User: The target is a YkgJ family cysteine cluster protein from Desulfobacteraceae.

Target sequence: MNMRSDIPWQMAEDWNQVLLSFKAVENKGKDKLTELFCIAKKIQKNYEIISEPMESLCACTCVNCEDICCMRATIWFDFKDLLYIYFATGKFPESQIKKITLKNQIKTCGCLTQKGCILSRTERPFVCTWYLCPTQKEYLKQYYPERLLAFEQTLLTIKGLRNQIEEEFICISF

Starting antibody Fv, with heavy (HC) and light (LC) chains each numbered sequentially: VH: QVQLVQSGAEVKKPGSSVKVSCKASGGDFLYYSYSWVRQAPGQGLEWMGGIFLLDGETNYAQKFQGRVTITADESTSTAYMELSSLRSEDTAVYYCARGYLSALYLEFWGQGTLVTVSS VL: DIQMTQSPSSLSASVGDRVTITCRASQSLLFYLNWYQQKPGKAPKLLIYAADNLQSGVPSRFSGSGSGTDFTLTISSLQPEDFATYYCQQSDVDSSTFGQGTKVEIK

A model of the two together, with the target as the first chain:
Amino acid sequence: MNMRSDIPWQMAEDWNQVLLSFKAVENKGKDKLTELFCIAKKIQKNYEIISEPMESLCACTCVNCEDICCMRATIWFDFKDLLYIYFATGKFPESQIKKITLKNQIKTCGCLTQKGCILSRTERPFVCTWYLCPTQKEYLKQYYPERLLAFEQTLLTIKGLRNQIEEEFICISF
Amino acid sequence: QVQLVQSGAEVKKPGSSVKVSCKASGGDFLYYSYSWVRQAPGQGLEWMGGIFLLDGETNYAQKFQGRVTITADESTSTAYMELSSLRSEDTAVYYCARGYLSALYLEFWGQGTLVTVSS
Amino acid sequence: DIQMTQSPSSLSASVGDRVTITCRASQSLLFYLNWYQQKPGKAPKLLIYAADNLQSGVPSRFSGSGSGTDFTLTISSLQPEDFATYYCQQSDVDSSTFGQGTKVEIK
Repeated sequence: MNMRSDIPWQMAEDWNQVLLSFKAVENKGKDKLTELFCIAKKIQKNYEIISEPMESLCACTCVNCEDICCMRATIWFDFKDLLYIYFATGKFPESQIKKITLKNQIKTCGCLTQKGCILSRTERPFVCTWYLCPTQKEYLKQYYPERLLAFEQTLLTIKGLRNQIEEEFICISF
Repeated sequence: QVQLVQSGAEVKKPGSSVKVSCKASGGDFLYYSYSWVRQAPGQGLEWMGGIFLLDGETNYAQKFQGRVTITADESTSTAYMELSSLRSEDTAVYYCARGYLSALYLEFWGQGTLVTVSS
Repeated sequence: DIQMTQSPSSLSASVGDRVTITCRASQSLLFYLNWYQQKPGKAPKLLIYAADNLQSGVPSRFSGSGSGTDFTLTISSLQPEDFATYYCQQSDVDSSTFGQGTKVEIK
């Protein structure tokens, strides 16, 4: 079974297939799962490194923003996000389960509240951390150029680890 | 808000069977696993087994293999645990709890059901 | 069969104390190690999942650490409501095992 990482989950059948594929890989035995857990924990540690600096950036740039990114698009957890979250935490995102089971076609992110996003930084879809808007980039370039470099390096590391966990999962599934 | 409500206390004779129910509300039933955990008086927690609802697959602790049966009814959002050939040492509080797939991460717990086995 | 051994089996502590409970597995764990709190007459409550993730609604004075065979639950500053029994739990693909428990009592 092969789940494409770039296709958003839109139907219950897609979600059922994702869950069954994870279960099938788990059933291959614990000797085969060691690398998946290792990669997932590496992803989590890299998110932890940038978590506070990113929240600090958002506090300086997003609090008074009139064009909030979360209001412009429907954000889904992609397959690589699900691999990371499940093997690092044992959870699947409740918000995504609710979207599928309620058949709700909301065009904006369902996780945004008046107090900000309900998800911790380490449990958000990668795109929610990877994307730096032009305002944020200019702020970092002007005031904290070393921090911008560190963000970019850490995000590239996470991107590479996301590819590795998917490759490992597919290898076990084959 | 997820709630797990279990059936009431039971008194049973040795050699009989008991079936405890666990009704889930406030969330989706199908996409989760449900585990059964028991606790004898003054003792620790003991995992008995679980079921993943999407495919109906069950796993049982070796100690209970052959005596425990875990089932579910999607139409009523209810999981069941049946323990047969009861003995006095089966006197315990039986809990149901919800998790994901095979990761037995037990976030939501029922209130517990006391089963007393006595002659 | 993976056996989980908690240390200590009981301890006495005062409000404000730093408390550390350890859990050792008989073999290296692949899957999750979780921590639960249980008060008399109540169902267990999840505190920490997957070794070091704090459950929503659990005070930040609780933390978990460890990997492989050795895991630790820490309460940085014990509060009156923290007097309870604590259990570790390992999960494998098709089985789970709880530690024997650690009772934390007021000194």

Every structure and binding effect here is a prediction from modeling, not a measurement.

LC D52, in CDR-L2, forms a salt bridge with target K41. Is LC D52T likely to be harmful to binding?

Model: Yes, it is predicted to be very harmful. T52 makes no stable contact, and HC D55 slips off target L20. Threonine cannot pair with the lysine's charge, which probably contributes. The starting design stays.

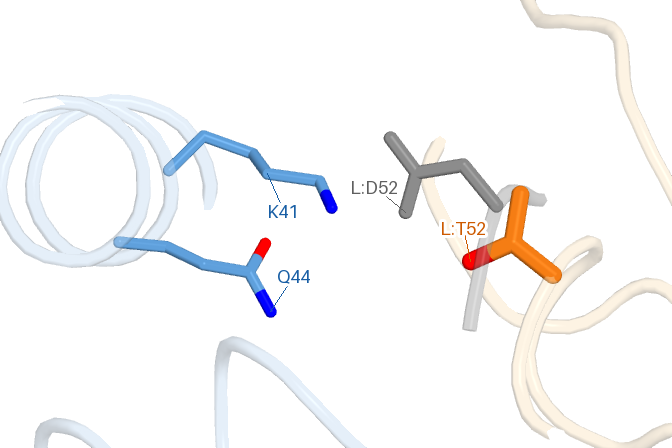
LC D52T near target K41 and Q44, with the old side chain gray, the new one orange and target residues blue. The close-ups each come from a single predicted structure, whose polar contacts are dashed; the text follows the consensus of the predictions, so the two can differ.

User: HC L101, in CDR-H3, rests against target Y86 and F92, and LC L30, in CDR-L1, against target K30. Before I order HC L101N with LC L30W, does the pair hurt binding?

Model: Yes, predicted binding suffers, so neither is kept. W30 adds target T34 and F37, but N101 leaves both aromatics for target K23, and CDR-H1 loses some contacts. Lost hydrophobic packing is a plausible cause, though the changes are not separated here.

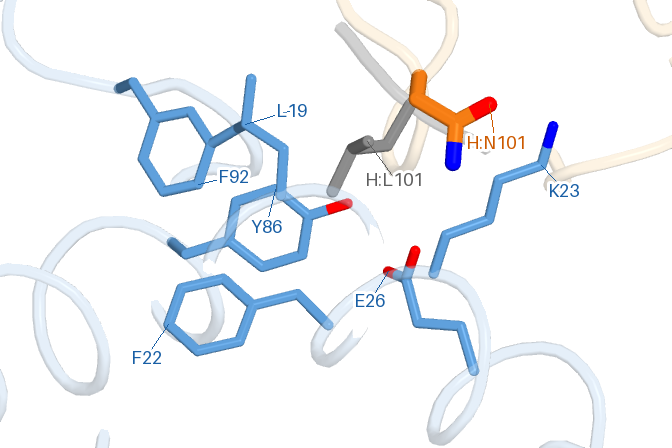
HC L101N with target K23, Y86 and F92.

User: The framework residue LC Y49 lies against target T89 and K91 and hydrogen-bonds to K91 and E123. Rate LC Y49Q as positive, negative or null for affinity.

Model: Null, most likely, and it is not adopted. Q49 retains only the K91 packing. New hydrogen bonds, from LC Y32 to target E26 and from LC N53 to the target A88 backbone, may compensate.

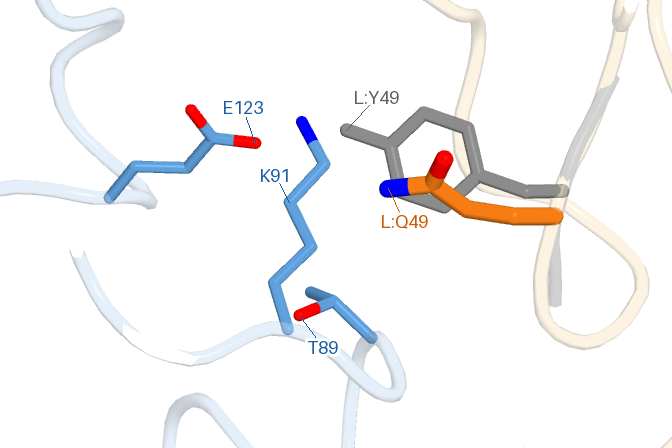
LC Y49Q with target T89, K91 and E123.

User: HC Y32, in CDR-H1, touches target I97 and hydrogen-bonds to E94. LC F31 contacts target E26, L33 and F37. Is a variant with HC Y32G and LC F31M worse than the best design so far?

Model: Yes, its predicted binding is far worse, and it is dropped. G32 has no lasting contact, and M31 keeps only F37. Removing two aromatic rings probably thins the packing, but either change could dominate.

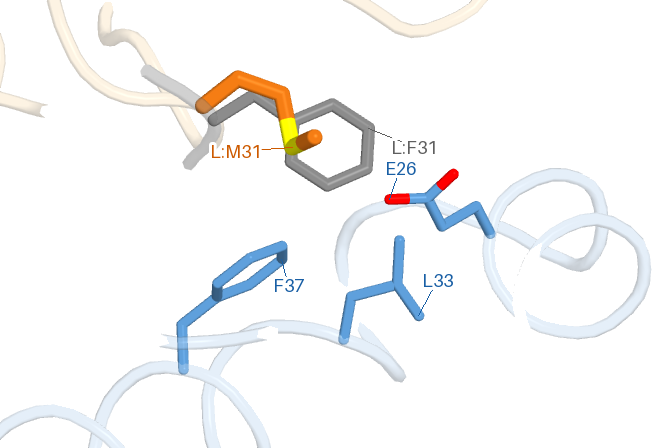
LC F31M with target E26, L33 and F37.

User: HC Y100 sits against target K91 and F92 and hydrogen-bonds to E94. Does combining HC Y100R with LC Y49I, replacing the tyrosine by target T89, K91 and E123, lose affinity?

Model: Yes, affinity is predicted to fall, so both tyrosines stay. R100 forms a salt bridge with E94, and I49 touches only T89. Neither covers K91, and the new charge pair apparently does not offset the combined losses.

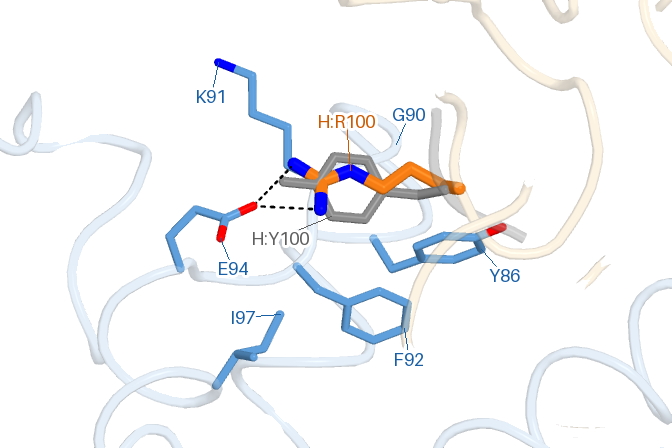
HC Y100R with target K91, F92 and E94.

User: Is LC Y49M alone, replacing that same tyrosine and its two hydrogen-bond partners, likely to be harmful?

Model: Yes, it is predicted to be severely harmful and is discarded. The modeled complex is too uncertain to read contacts from. Since glutamine is tolerated, this position may prefer a polar group to a purely hydrophobic side chain.

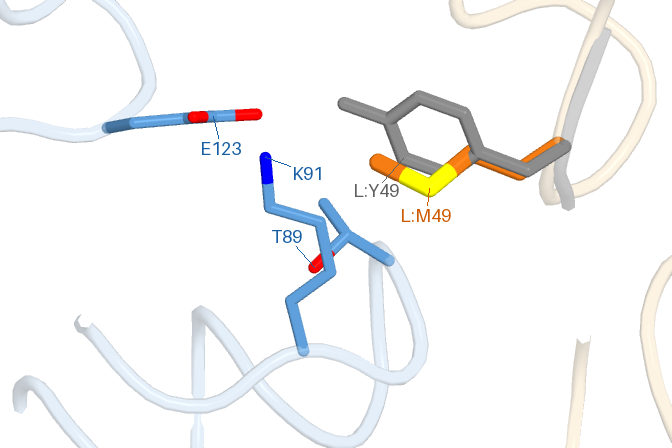
LC Y49M laid onto the earlier design's pose, with target T89, K91 and E123.

User: HC Y31 touches target W15, L19, I97 and T101 and hydrogen-bonds to N16, while LC L30 touches target K30. Would HC Y31L with LC L30F hurt binding?

Model: Yes, the model has binding suffering, and the pair is set aside. F30 adds T34 and F37, but L31 keeps only W15 and L19. Leucine's shorter reach and missing hydroxyl may be responsible, though this variant cannot isolate that.

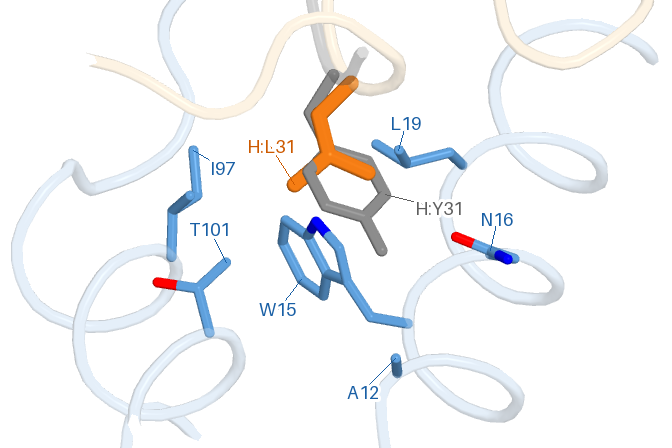
HC Y31L with target W15, N16, L19, I97 and T101.

User: HC Y105, in CDR-H3, leans on target K91. How would you rate HC Y105N for affinity?

Model: Positive, most likely, and this becomes the best design so far. N105 hydrogen-bonds to the backbone of target T89 and G90, and LC V93 picks up target N27. A compact amide seems to suit the exposed backbone where this helix turns into a loop.

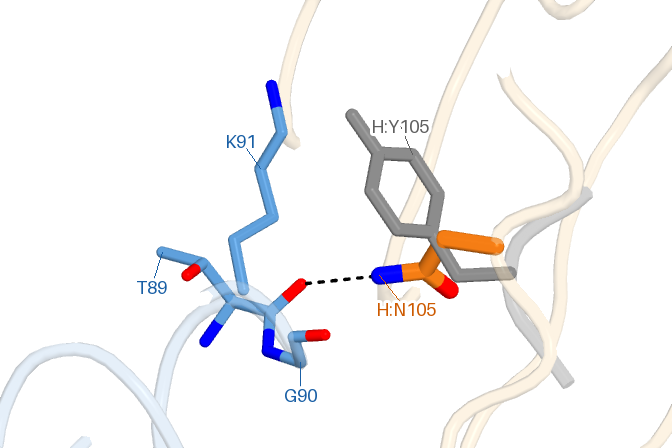
HC Y105N with target T89, G90 and K91.

User: With HC N105 in place, LC L30 touches target K30, T34 and F37. Is the LC L30Y variant worse at binding?

Model: No, it is predicted to be equivalent, so leucine stays. Y30 touches the same three residues, suggesting that the ring adds little on this helix face.

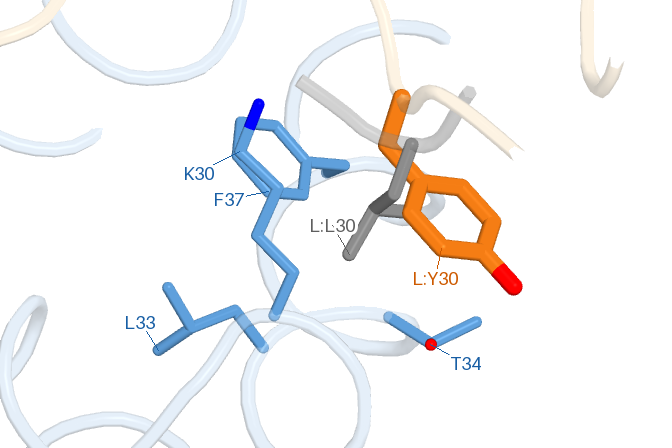
LC L30Y with target K30, T34 and F37.

User: HC L54, in CDR-H2, lies against target N16, L19 and L20. Does HC L54A lose affinity?

Model: No, predicted affinity is preserved, though the change is not taken forward. A54 only grazes N16 and L20, HC Y31 loses its N16 hydrogen bond, and HC L101 gains target K23. The leucine's packing appears dispensable.

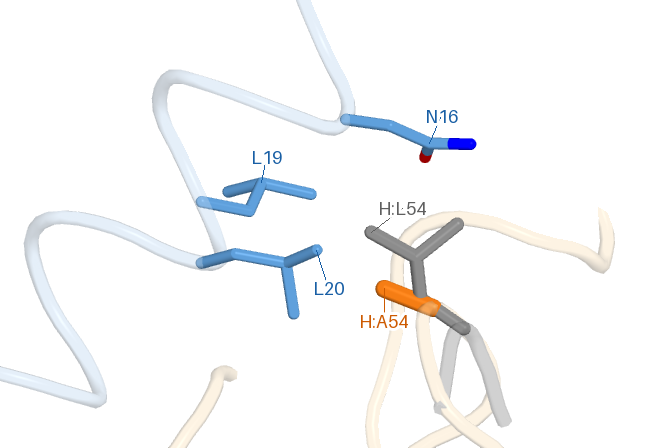
HC L54A with target N16, L19 and L20.

User: HC F52 contacts target L19 and K23, and HC A103 contacts target Y86 and G90. Is HC F52Y with HC A103I likely to be harmful?

Model: No, likely neutral, and neither is retained. Y52 keeps only K23, and I103 has the same partners as alanine. HC L101 gains target F22 while LC F31 loses target E26 and L33, so gains and losses may cancel.

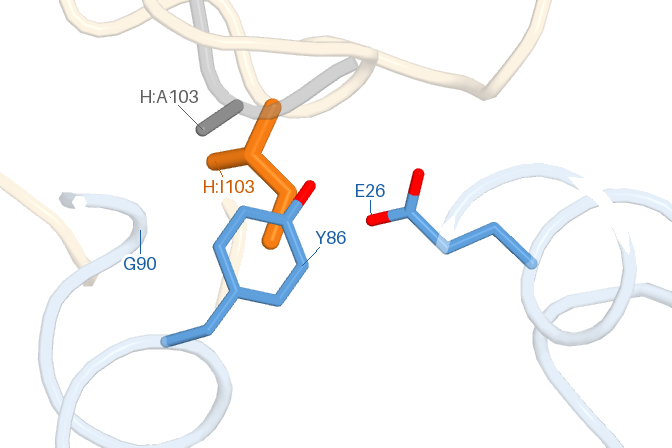
HC A103I with target E26, Y86 and G90.

User: Before I order LC L30W alone, does replacing the leucine against target K30, T34 and F37 hurt binding?

Model: No, it is essentially neutral in the model, and leucine stays. W30 touches only F37, so the position seems forgiving. This points toward HC L101N as the problem in the earlier pair, although the background now differs.

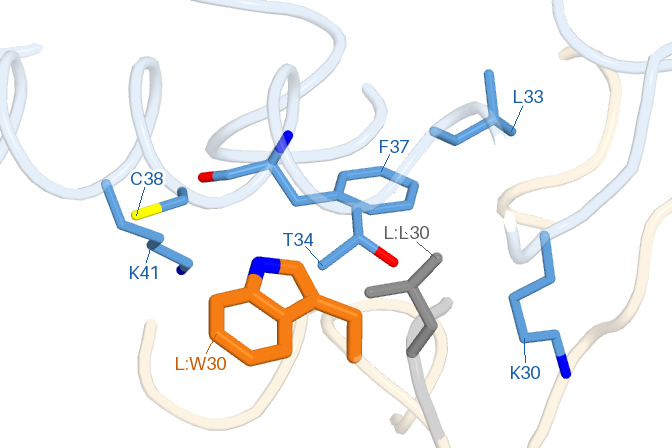
LC L30W with target K30, T34 and F37.

User: LC V93, in CDR-L3, touches target E26 and N27, and LC D52 pairs with target K41. Rate LC D52T with LC V93F for affinity.

Model: Null, most likely, so the best design so far stands. T52 again lacks a stable partner, while F93 reaches target E26, L33 and F37. That hydrophobic packing may offset the lost salt bridge, but HC N105 could also explain why T52 is tolerated now.

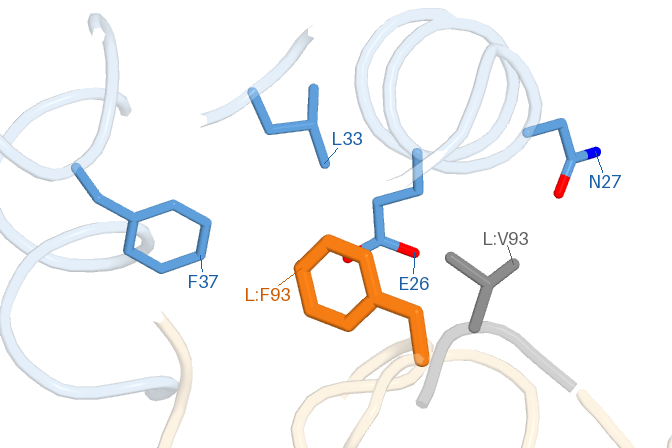
LC V93F with target E26, N27, L33 and F37.

User: HC D28 touches target I97 and T101. LC Y32 contacts target F37 and G90 and hydrogen-bonds to the Y86 backbone. Is a variant with HC D28S and LC Y32R worse at binding?

Model: No, it is predicted to be better, and both changes are kept. S28 hardly reaches its neighbors. R32 forms a salt bridge with target E26, lies against F37 and Y86, and hydrogen-bonds to Y86. LC Q27 also gains a hydrogen bond to target K30. Arginine plausibly suits this mix of acid and aromatics, but neither change is tested alone.

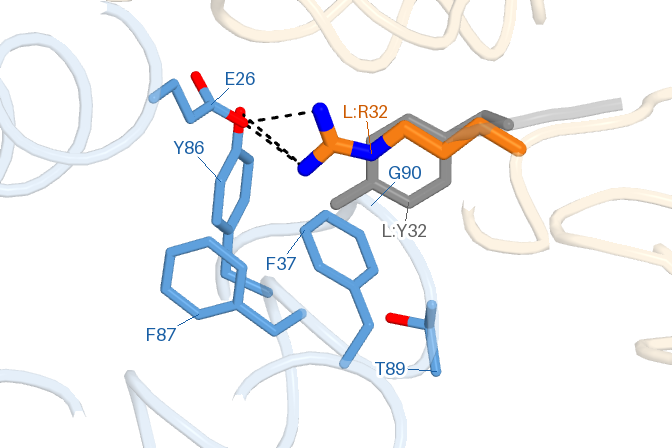
LC Y32R with target E26, F37 and Y86.

User: Which design is best overall, and what does this target want from a binder?

Model: The best carries HC D28S, HC Y105N and LC Y32R. It has a confidently modeled interface and is predicted to bind far better than the start.

Final sequence: VH: QVQLVQSGAEVKKPGSSVKVSCKASGGSFLYYSYSWVRQAPGQGLEWMGGIFLLDGETNYAQKFQGRVTITADESTSTAYMELSSLRSEDTAVYYCARGYLSALNLEFWGQGTLVTVSS VL: DIQMTQSPSSLSASVGDRVTITCRASQSLLFRLNWYQQKPGKAPKLLIYAADNLQSGVPSRFSGSGSGTDFTLTISSLQPEDFATYYCQQSDVDSSTFGQGTKVEIK

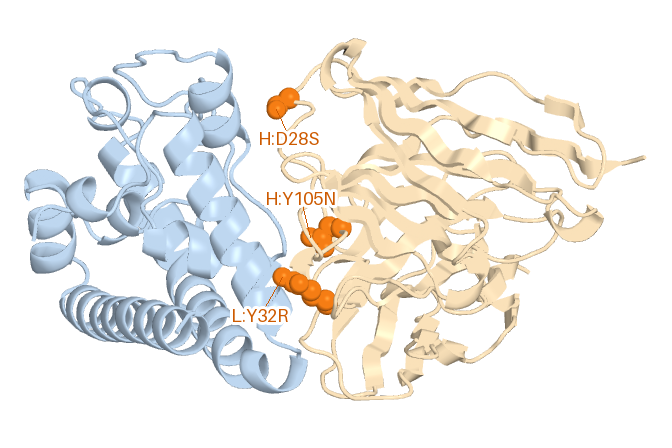
The whole final complex, with the target pale blue, the binder pale orange and side chains that differ from the start as orange spheres.

The predictions favor a small polar side chain at HC 105 for the target T89 backbone and, alongside HC S28, arginine at LC 32 for target E26. They favor tyrosine at HC 31, 32 and 100, covering target W15, L19, I97, F92 and E94, leucine at HC 101 against target Y86 and F92, and phenylalanine at LC 31, although that evidence comes from paired changes.

LC 49 appears to want hydrogen-bonding ability, and aspartate is the safer choice at LC 52, facing target K41. HC 54 tolerates alanine, and larger rings at LC 30 bring no predicted gain. The predictions argue against methionine at LC 49, stripping several interface aromatics at once, and giving up the K41 salt bridge without compensation.